# Nanobody variants against an SCP2 domain-containing protein

The target was an SCP2 domain-containing protein from Saprospirales.

Target sequence: MTTKEVLMNLPKKVSPDAIEGVNTLFHFNLDGDDGENVTVGIKDGVAYSQEGLEGEPTCVVRAKSDNLMKILKGDMNPMMAVLTGKLKISNQGEMLKYAKLFGLM

Starting nanobody: EVQLVESGGGLVQPGRSLTLSCAASGFTGGFGASGWYRQAPGKQRELVAAIGDKEKEYADSVKGRFTISRDNAKNSIYLQMNSLRPEDTALYYCARIAIISEDRQEQYWGQGTQVTVSS

Backbone model:
Amino acid sequence: MTTKEVLMNLPKKVSPDAIEGVNTLFHFNLDGDDGENVTVGIKDGVAYSQEGLEGEPTCVVRAKSDNLMKILKGDMNPMMAVLTGKLKISNQGEMLKYAKLFGLM
Amino acid sequence: EVQLVESGGGLVQPGRSLTLSCAASGFTGGFGASGWYRQAPGKQRELVAAIGDKEKEYADSVKGRFTISRDNAKNSIYLQMNSLRPEDTALYYCARIAIISEDRQEQYWGQGTQVTVSS
């Protein structure tokens, strides 16, 4: 399963009750300028994913896809990834808040 | 209050060793990750080594020469620097990511300790 496929499936893992009334929007930039992009959002309590960049993000995440996959699987400490520059997050608070809702923590 | 204090820097000849220490005090949150960075004059700050709960990482330029370690009882991390070279000359900083709350983490920096490697 690719990193893009994991991100595209994230909406299926969230409990609707946990996101009631939530609005947030994440852009994932995988593998730099020539890499893949995925939008993962919650709009009026409904989670969705979309290929490409859509809307105005509350958080932008930049990583190589292999590194992000290790983080998502729990095989890489995300704090280590931030310190070492493998993971760049424009809004760490927003990321921490919603990573739990998607079951990634 | 919250402090990271580096020590152990100095002037040494090429090929010699130094041990840097970073003592943390005033932290109430969980350990996230910590590391050593260095900055030479006119250059950007760069990662030297980082340590998490079970992980260690090193810059390519120091692999095999430098070792990072952690002593939880003393709330400290260390950098053992062997086979020092003139290009290791820099101000060395300790940094720590601490988990403050469920929705908040912060990165803290020390003041730095100077390492000078010269004949």

All structures and effects described here were predicted by computation, and none was measured.

## CDR loops facing target Met79, Met80 and Leu96

The first variant changed binder Gly32 to Ser in CDR1 (numbering is sequential along each chain). The glycine had only grazed target Asn77 and Met79. The mutation was predicted to improve binding, and this variant became the parent sequence. Ser32 lay against Met79 and hydrogen-bonded to Asn77 through its backbone. These gains apparently outweighed the loss of binder Ile99's contact with Met79 and binder Gln105's hydrogen bond to target Gln92.

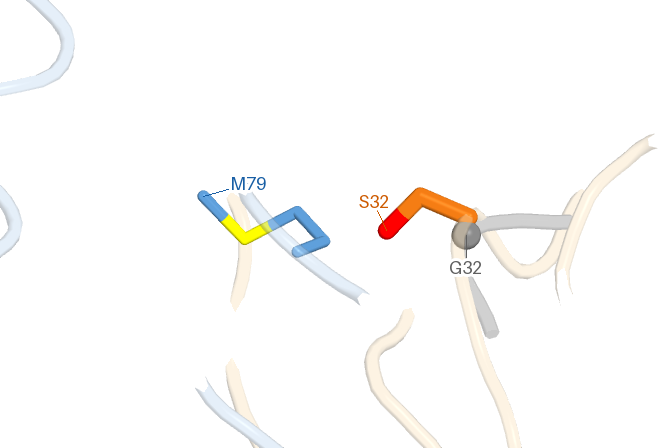
Gly32 to Ser beside target Met79, with the old residue in gray, the new one in orange and target residues in blue. Only one of the repeated predictions is pictured each time, with dashes for its possible hydrogen bonds; a bond that most other predictions lack is treated as absent in the text.

Binder Asp103 in CDR3, which brushed target Leu96, was mutated to Ser. Predicted affinity held, and the parent sequence was kept. Ser103 rested on target Gly93 and binder Gln105 regained its bond to target Gln92, to no evident benefit.

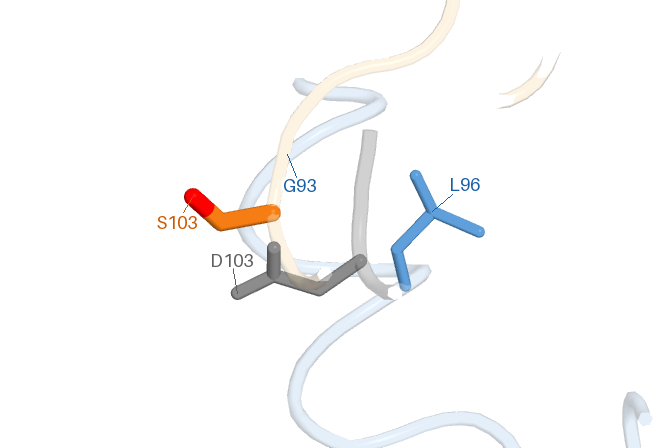
Asp103 to Ser near target Gly93 and Leu96, with the old binder laid onto the new pose.

The binder was changed from Ala33 to Tyr in CDR1, where the alanine sat against target Met79, Met80 and Leu83. What followed was a severe impairment of modelled binding. The nanobody could not be placed reliably, probably because a ring did not fit where a methyl group had been.

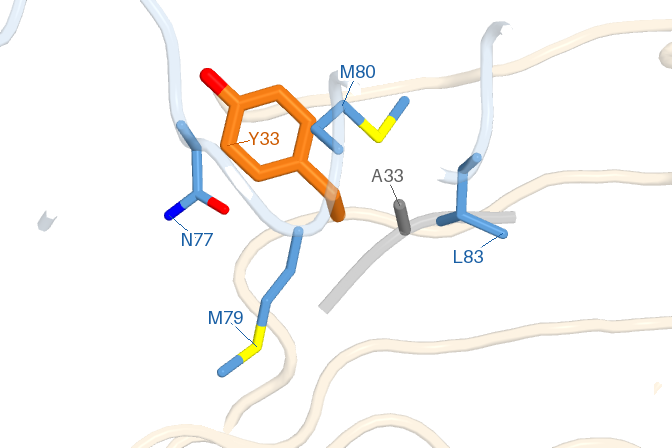
Ala33 to Tyr with target Asn77, Met79, Met80 and Leu83.

Binder Ala50 in CDR2, resting on target Met80, was replaced with Ser. This greatly weakened predicted binding. Ser50 made only glancing contact with target Met80, Leu83 and Thr84, suggesting that a hydroxyl was a poor match for this largely nonpolar surface.

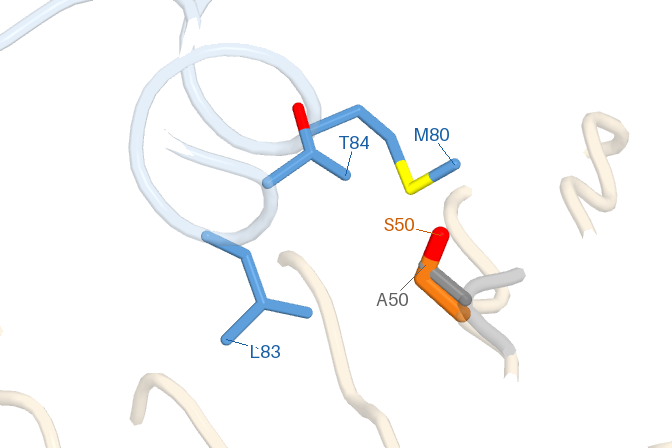
Ala50 to Ser with target Met80, Leu83 and Thr84.

## CDR3 along the helix bearing target Leu96

Binder Arg104, in light contact with target Leu96, was mutated to Gly. As a result, computed affinity decreased. Gly104 had no stable target contact, and neighboring binder Gln105 came away from Leu96. Glycine's flexibility may have loosened the loop.

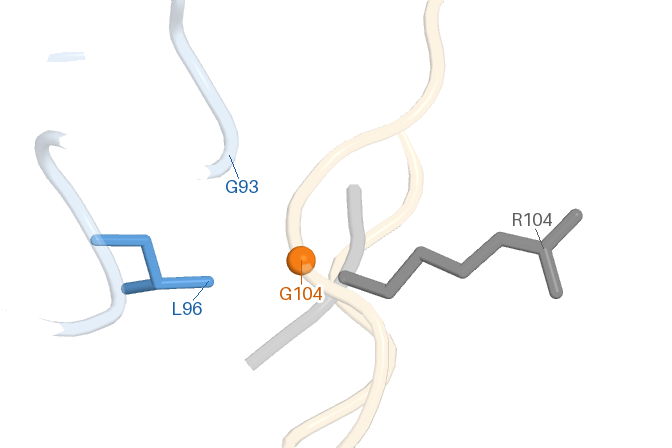
Arg104 to Gly near target Gly93 and Leu96.

The next mutation was binder Gln105 to Phe, at a position touching target Met79 and Leu96. Modelled binding was enhanced, and the mutation was carried forward. Phe105 kept those partners, reached target Val82, Gln92 and Met95, and hydrogen-bonded to Gln92 through its backbone. The ring probably filled this hydrophobic patch better than a polar amide had. In CDR2, binder Asp53 and Glu55 also gained hydrogen bonds to target Asn77.

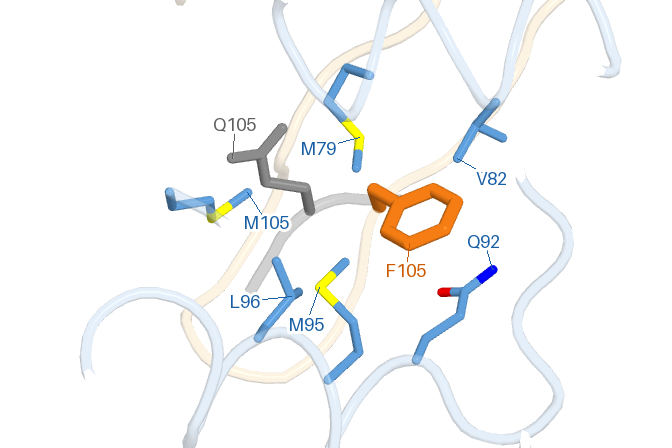
Gln105 to Phe among target Met79, Val82, Gln92, Met95 and Leu96.

Binder Asp103, whose backbone now hydrogen-bonded to that of target Gly93, was changed to Thr. This had no appreciable effect on predicted binding and was not retained. Thr103 kept the bond and settled against Gly93, but the added contact seemed to be worth little.

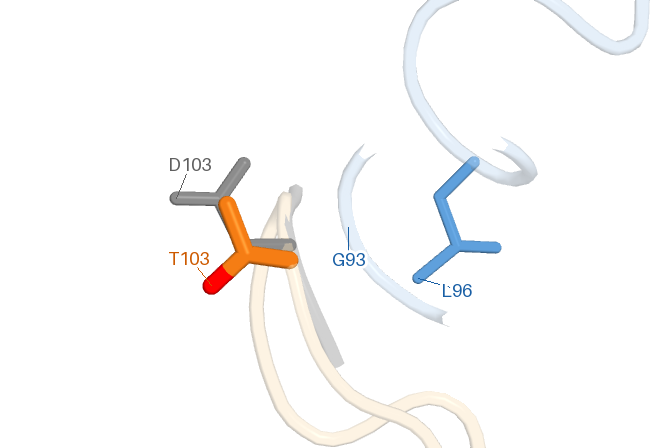
Asp103 to Thr near target Gly93 and Leu96.

## CDR1 and CDR2 around target Asn77 and Met80

Binder Ala50, still against target Met80, was mutated to Tyr. Predicted affinity fell as a result. Tyr50 contacted target Met80 and Thr84, but binder Ser32 lost its bond to target Asn77, and binder Ala33 lost touch with target Met79 and Leu83. The ring likely pushed CDR1 away. Taken with the serine result, this suggested that position 50 needed to be both small and nonpolar.

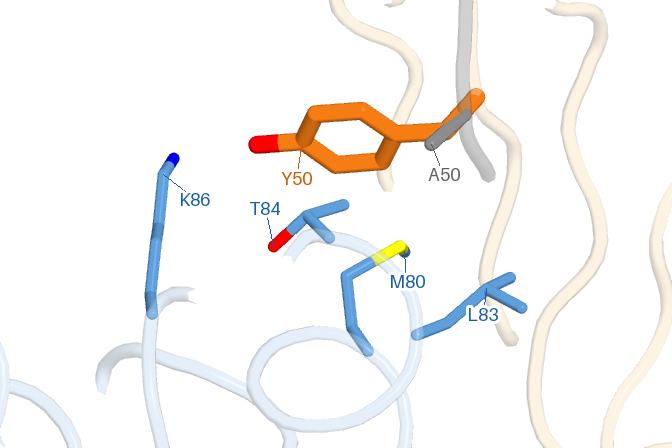
Ala50 to Tyr with target Met80, Leu83, Thr84 and Lys86.

The binder was changed from Ser32 to Met, where the serine touched target Met79 and bonded through its backbone to target Asn77. No net change in modelled binding followed, so Ser stayed. Met32 preserved both interactions, although binder Asp53 lost its hold on Asn77. The position seemed to benefit from having a side chain, whether short or long.

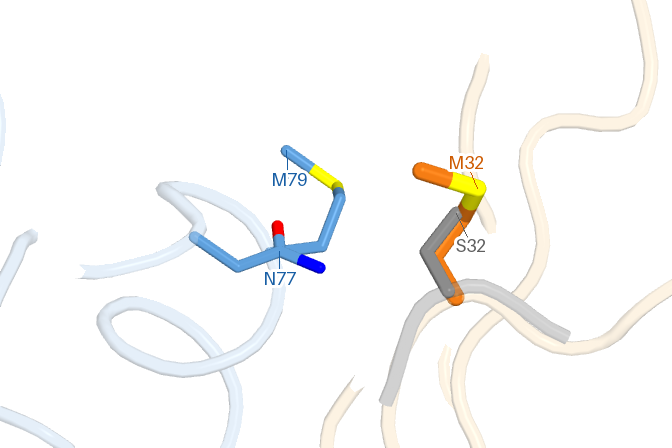
Ser32 to Met beside target Asn77 and Met79.

Binder Gly52 in CDR2, which skimmed target Met80, was replaced with Asp. The mutation improved predicted binding and entered the parent sequence. Asp52 lay against Met80 and hydrogen-bonded to target Asn77, while binder Lys54 gained a bond to the backbone of target Gly74. Binder Asp53 let go of Asn77, and binder Ala33 of target Met79. Position 52 may have been the better place from which to offer the asparagine's amide a hydrogen-bond acceptor.

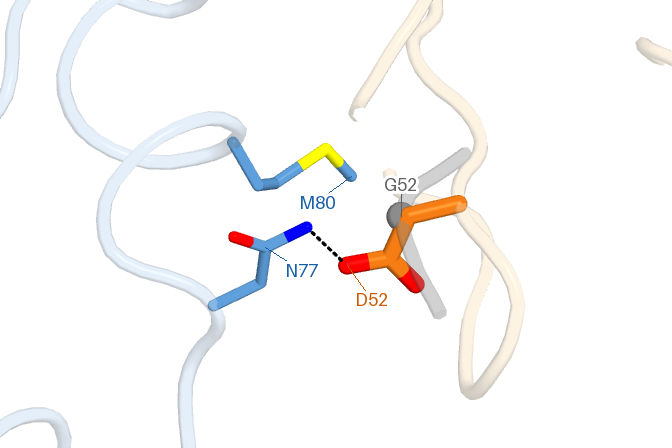
Gly52 to Asp beside target Asn77 and Met80.

Binder Ala33, now touching target Met80 and Leu83, was mutated to Ile. As a result, computed affinity dropped sharply. As with Tyr, no dependable bound arrangement emerged. Since isoleucine is hydrophobic like the surrounding target residues, its bulk was the likely problem.

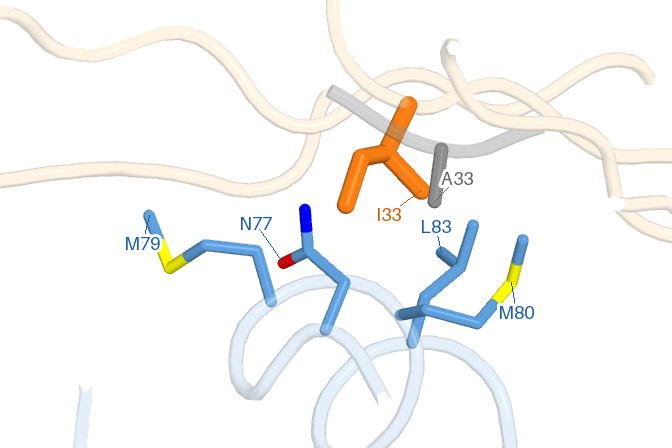
Ala33 to Ile with target Asn77, Met79, Met80 and Leu83.

## The target's helices and flanking loops

Binder Asp103 to Thr was tried again on the updated parent sequence, where the aspartate still shared a backbone hydrogen bond with target Gly93. There was no net effect on predicted binding, and Asp remained. Thr103 maintained that bond, while the one between binder Lys54 and target Gly74 disappeared at no apparent cost.

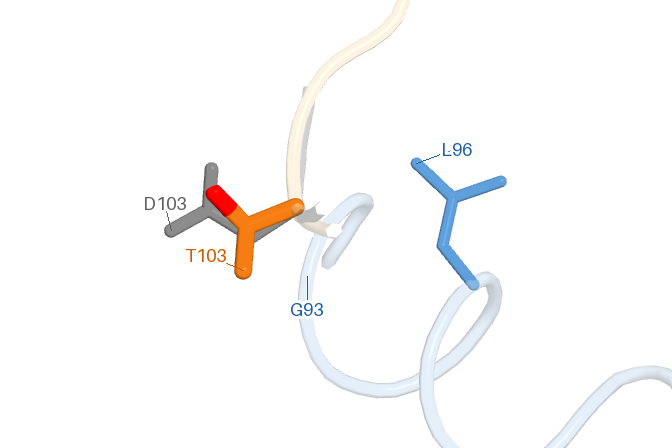
Asp103 to Thr with target Gly93 and Leu96.

Binder Ile97 in CDR3, nestled against target Met79, Val82 and Leu83, was changed to Tyr. This weakened modelled binding severely. Tyr97 kept those contacts and hydrogen-bonded to target Gln92, and binder Ala33 regained Met79. However, binder Phe105 lost Val82, and the bonds from binder Asp103 to target Gly93 and binder Lys54 to target Gly74 broke. The larger residue probably crowded the rest of CDR3 out of position.

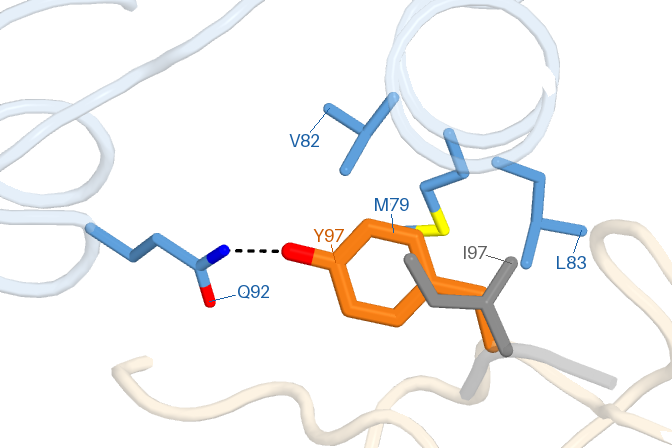
Ile97 to Tyr among target Met79, Val82, Leu83 and Gln92.

Binder Asp103, with its backbone bond to target Gly93, was next mutated to Asn. Expected affinity held, and the parent sequence stood. Asn103 made the same bond. An interaction between main chains would explain why Asp, Ser, Thr and Asn were broadly interchangeable here.

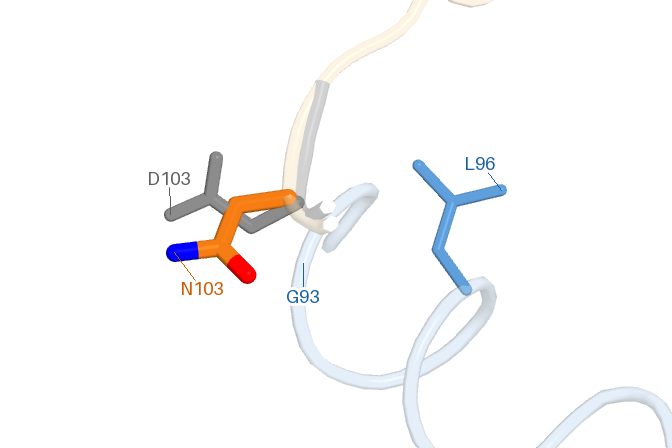
Asp103 to Asn near target Gly93 and Leu96.

The binder was changed from Gly35 to Asn in CDR1, where the glycine only just reached target Leu83. A large impairment of predicted binding followed. The complex was too uncertain for its contacts to be read, but there may have been too little room for an asparagine side chain.

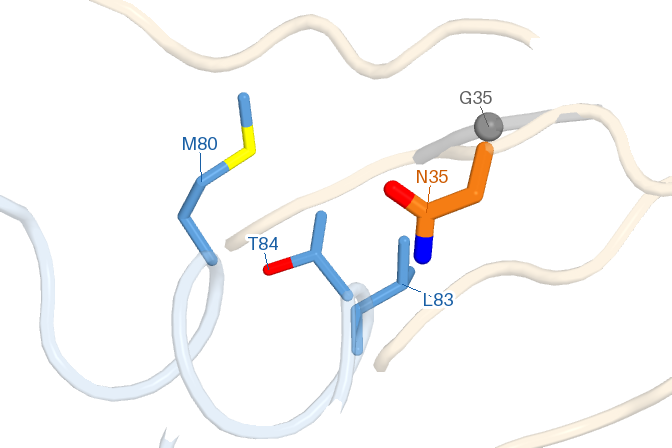
Gly35 to Asn near target Met80, Leu83 and Thr84, with the variant laid onto the earlier design's pose.

Binder Phe105, in contact with target Met79, Val82, Gln92 and Leu96, was replaced with Tyr. This left computed binding about the same, and Phe was kept. Tyr105 retained those contacts and the backbone bond to Gln92, and also touched target Met95. The shared aromatic ring appeared to matter more than the hydroxyl.

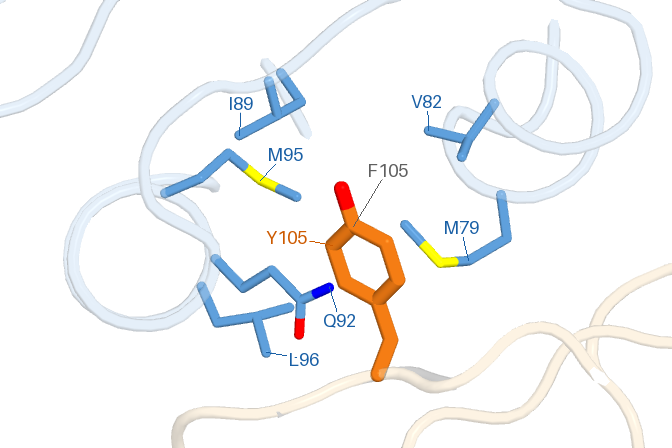
Phe105 to Tyr among target Met79, Val82, Ile89, Gln92, Met95 and Leu96.

Binder Glu55 in CDR2, by now in marginal contact with target Asp75 and Met80, was shortened to Asp. Predicted affinity stayed level, and the mutation was not adopted. Asp55 was similarly peripheral. Binder Lys54 again lost its bond to target Gly74, suggesting that this bond contributed little.

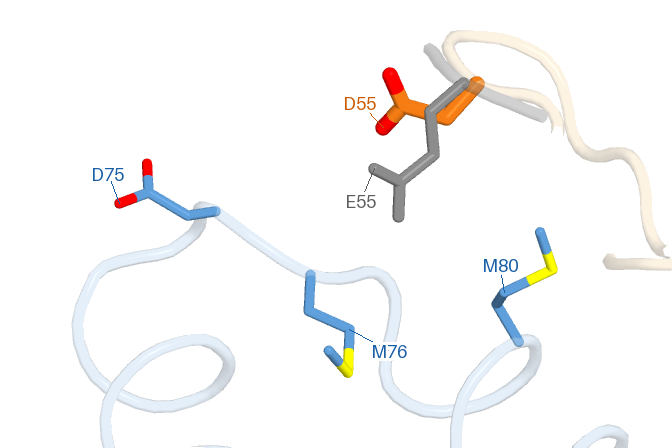
Glu55 to Asp near target Asp75, Met76 and Met80.

## The whole interface

The best design combined Gly32 to Ser, Gly52 to Asp and Gln105 to Phe. It was predicted to bind far better than the starting nanobody, with a confidently modelled interface.

Final nanobody: EVQLVESGGGLVQPGRSLTLSCAASGFTGGFSASGWYRQAPGKQRELVAAIDDKEKEYADSVKGRFTISRDNAKNSIYLQMNSLRPEDTALYYCARIAIISEDRFEQYWGQGTQVTVSS

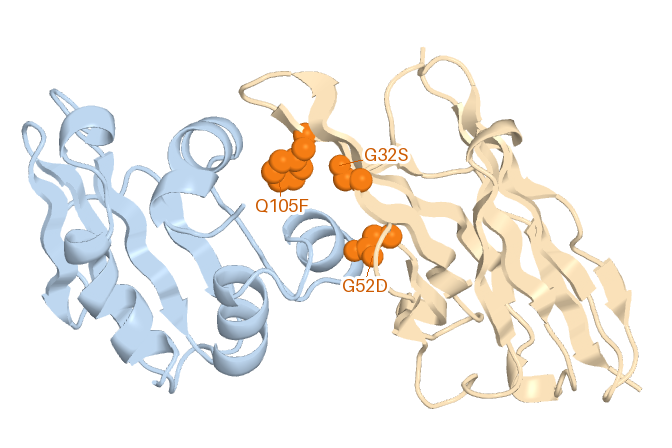
The final complex, with the target in pale blue, the binder in pale orange and side chains that differ from the start as orange spheres.

The predictions favored a close nonpolar fit over target Met79, Met80, Val82, Leu83 and Leu96. On the binder, that meant small alanines at 33 and 50, isoleucine at 97, an aromatic Phe or Tyr at 105, and glycine left at 35. Target Asn77 was best served by binder Asp52 and by the backbone of binder position 32, which accepted Ser or Met. Binder position 103 met target Gly93 through its backbone and tolerated several small polar residues.

Binder Tyr37, Leu47 and Glu57 were never varied. In the final model they supplied, respectively, a hydrogen bond to the backbone of target Leu83, contact with target Thr84 and a salt bridge to target Lys86.

The predictions disfavored added bulk at binder positions 33, 35, 50 and 97, a polar side chain at 50, and glycine at 104.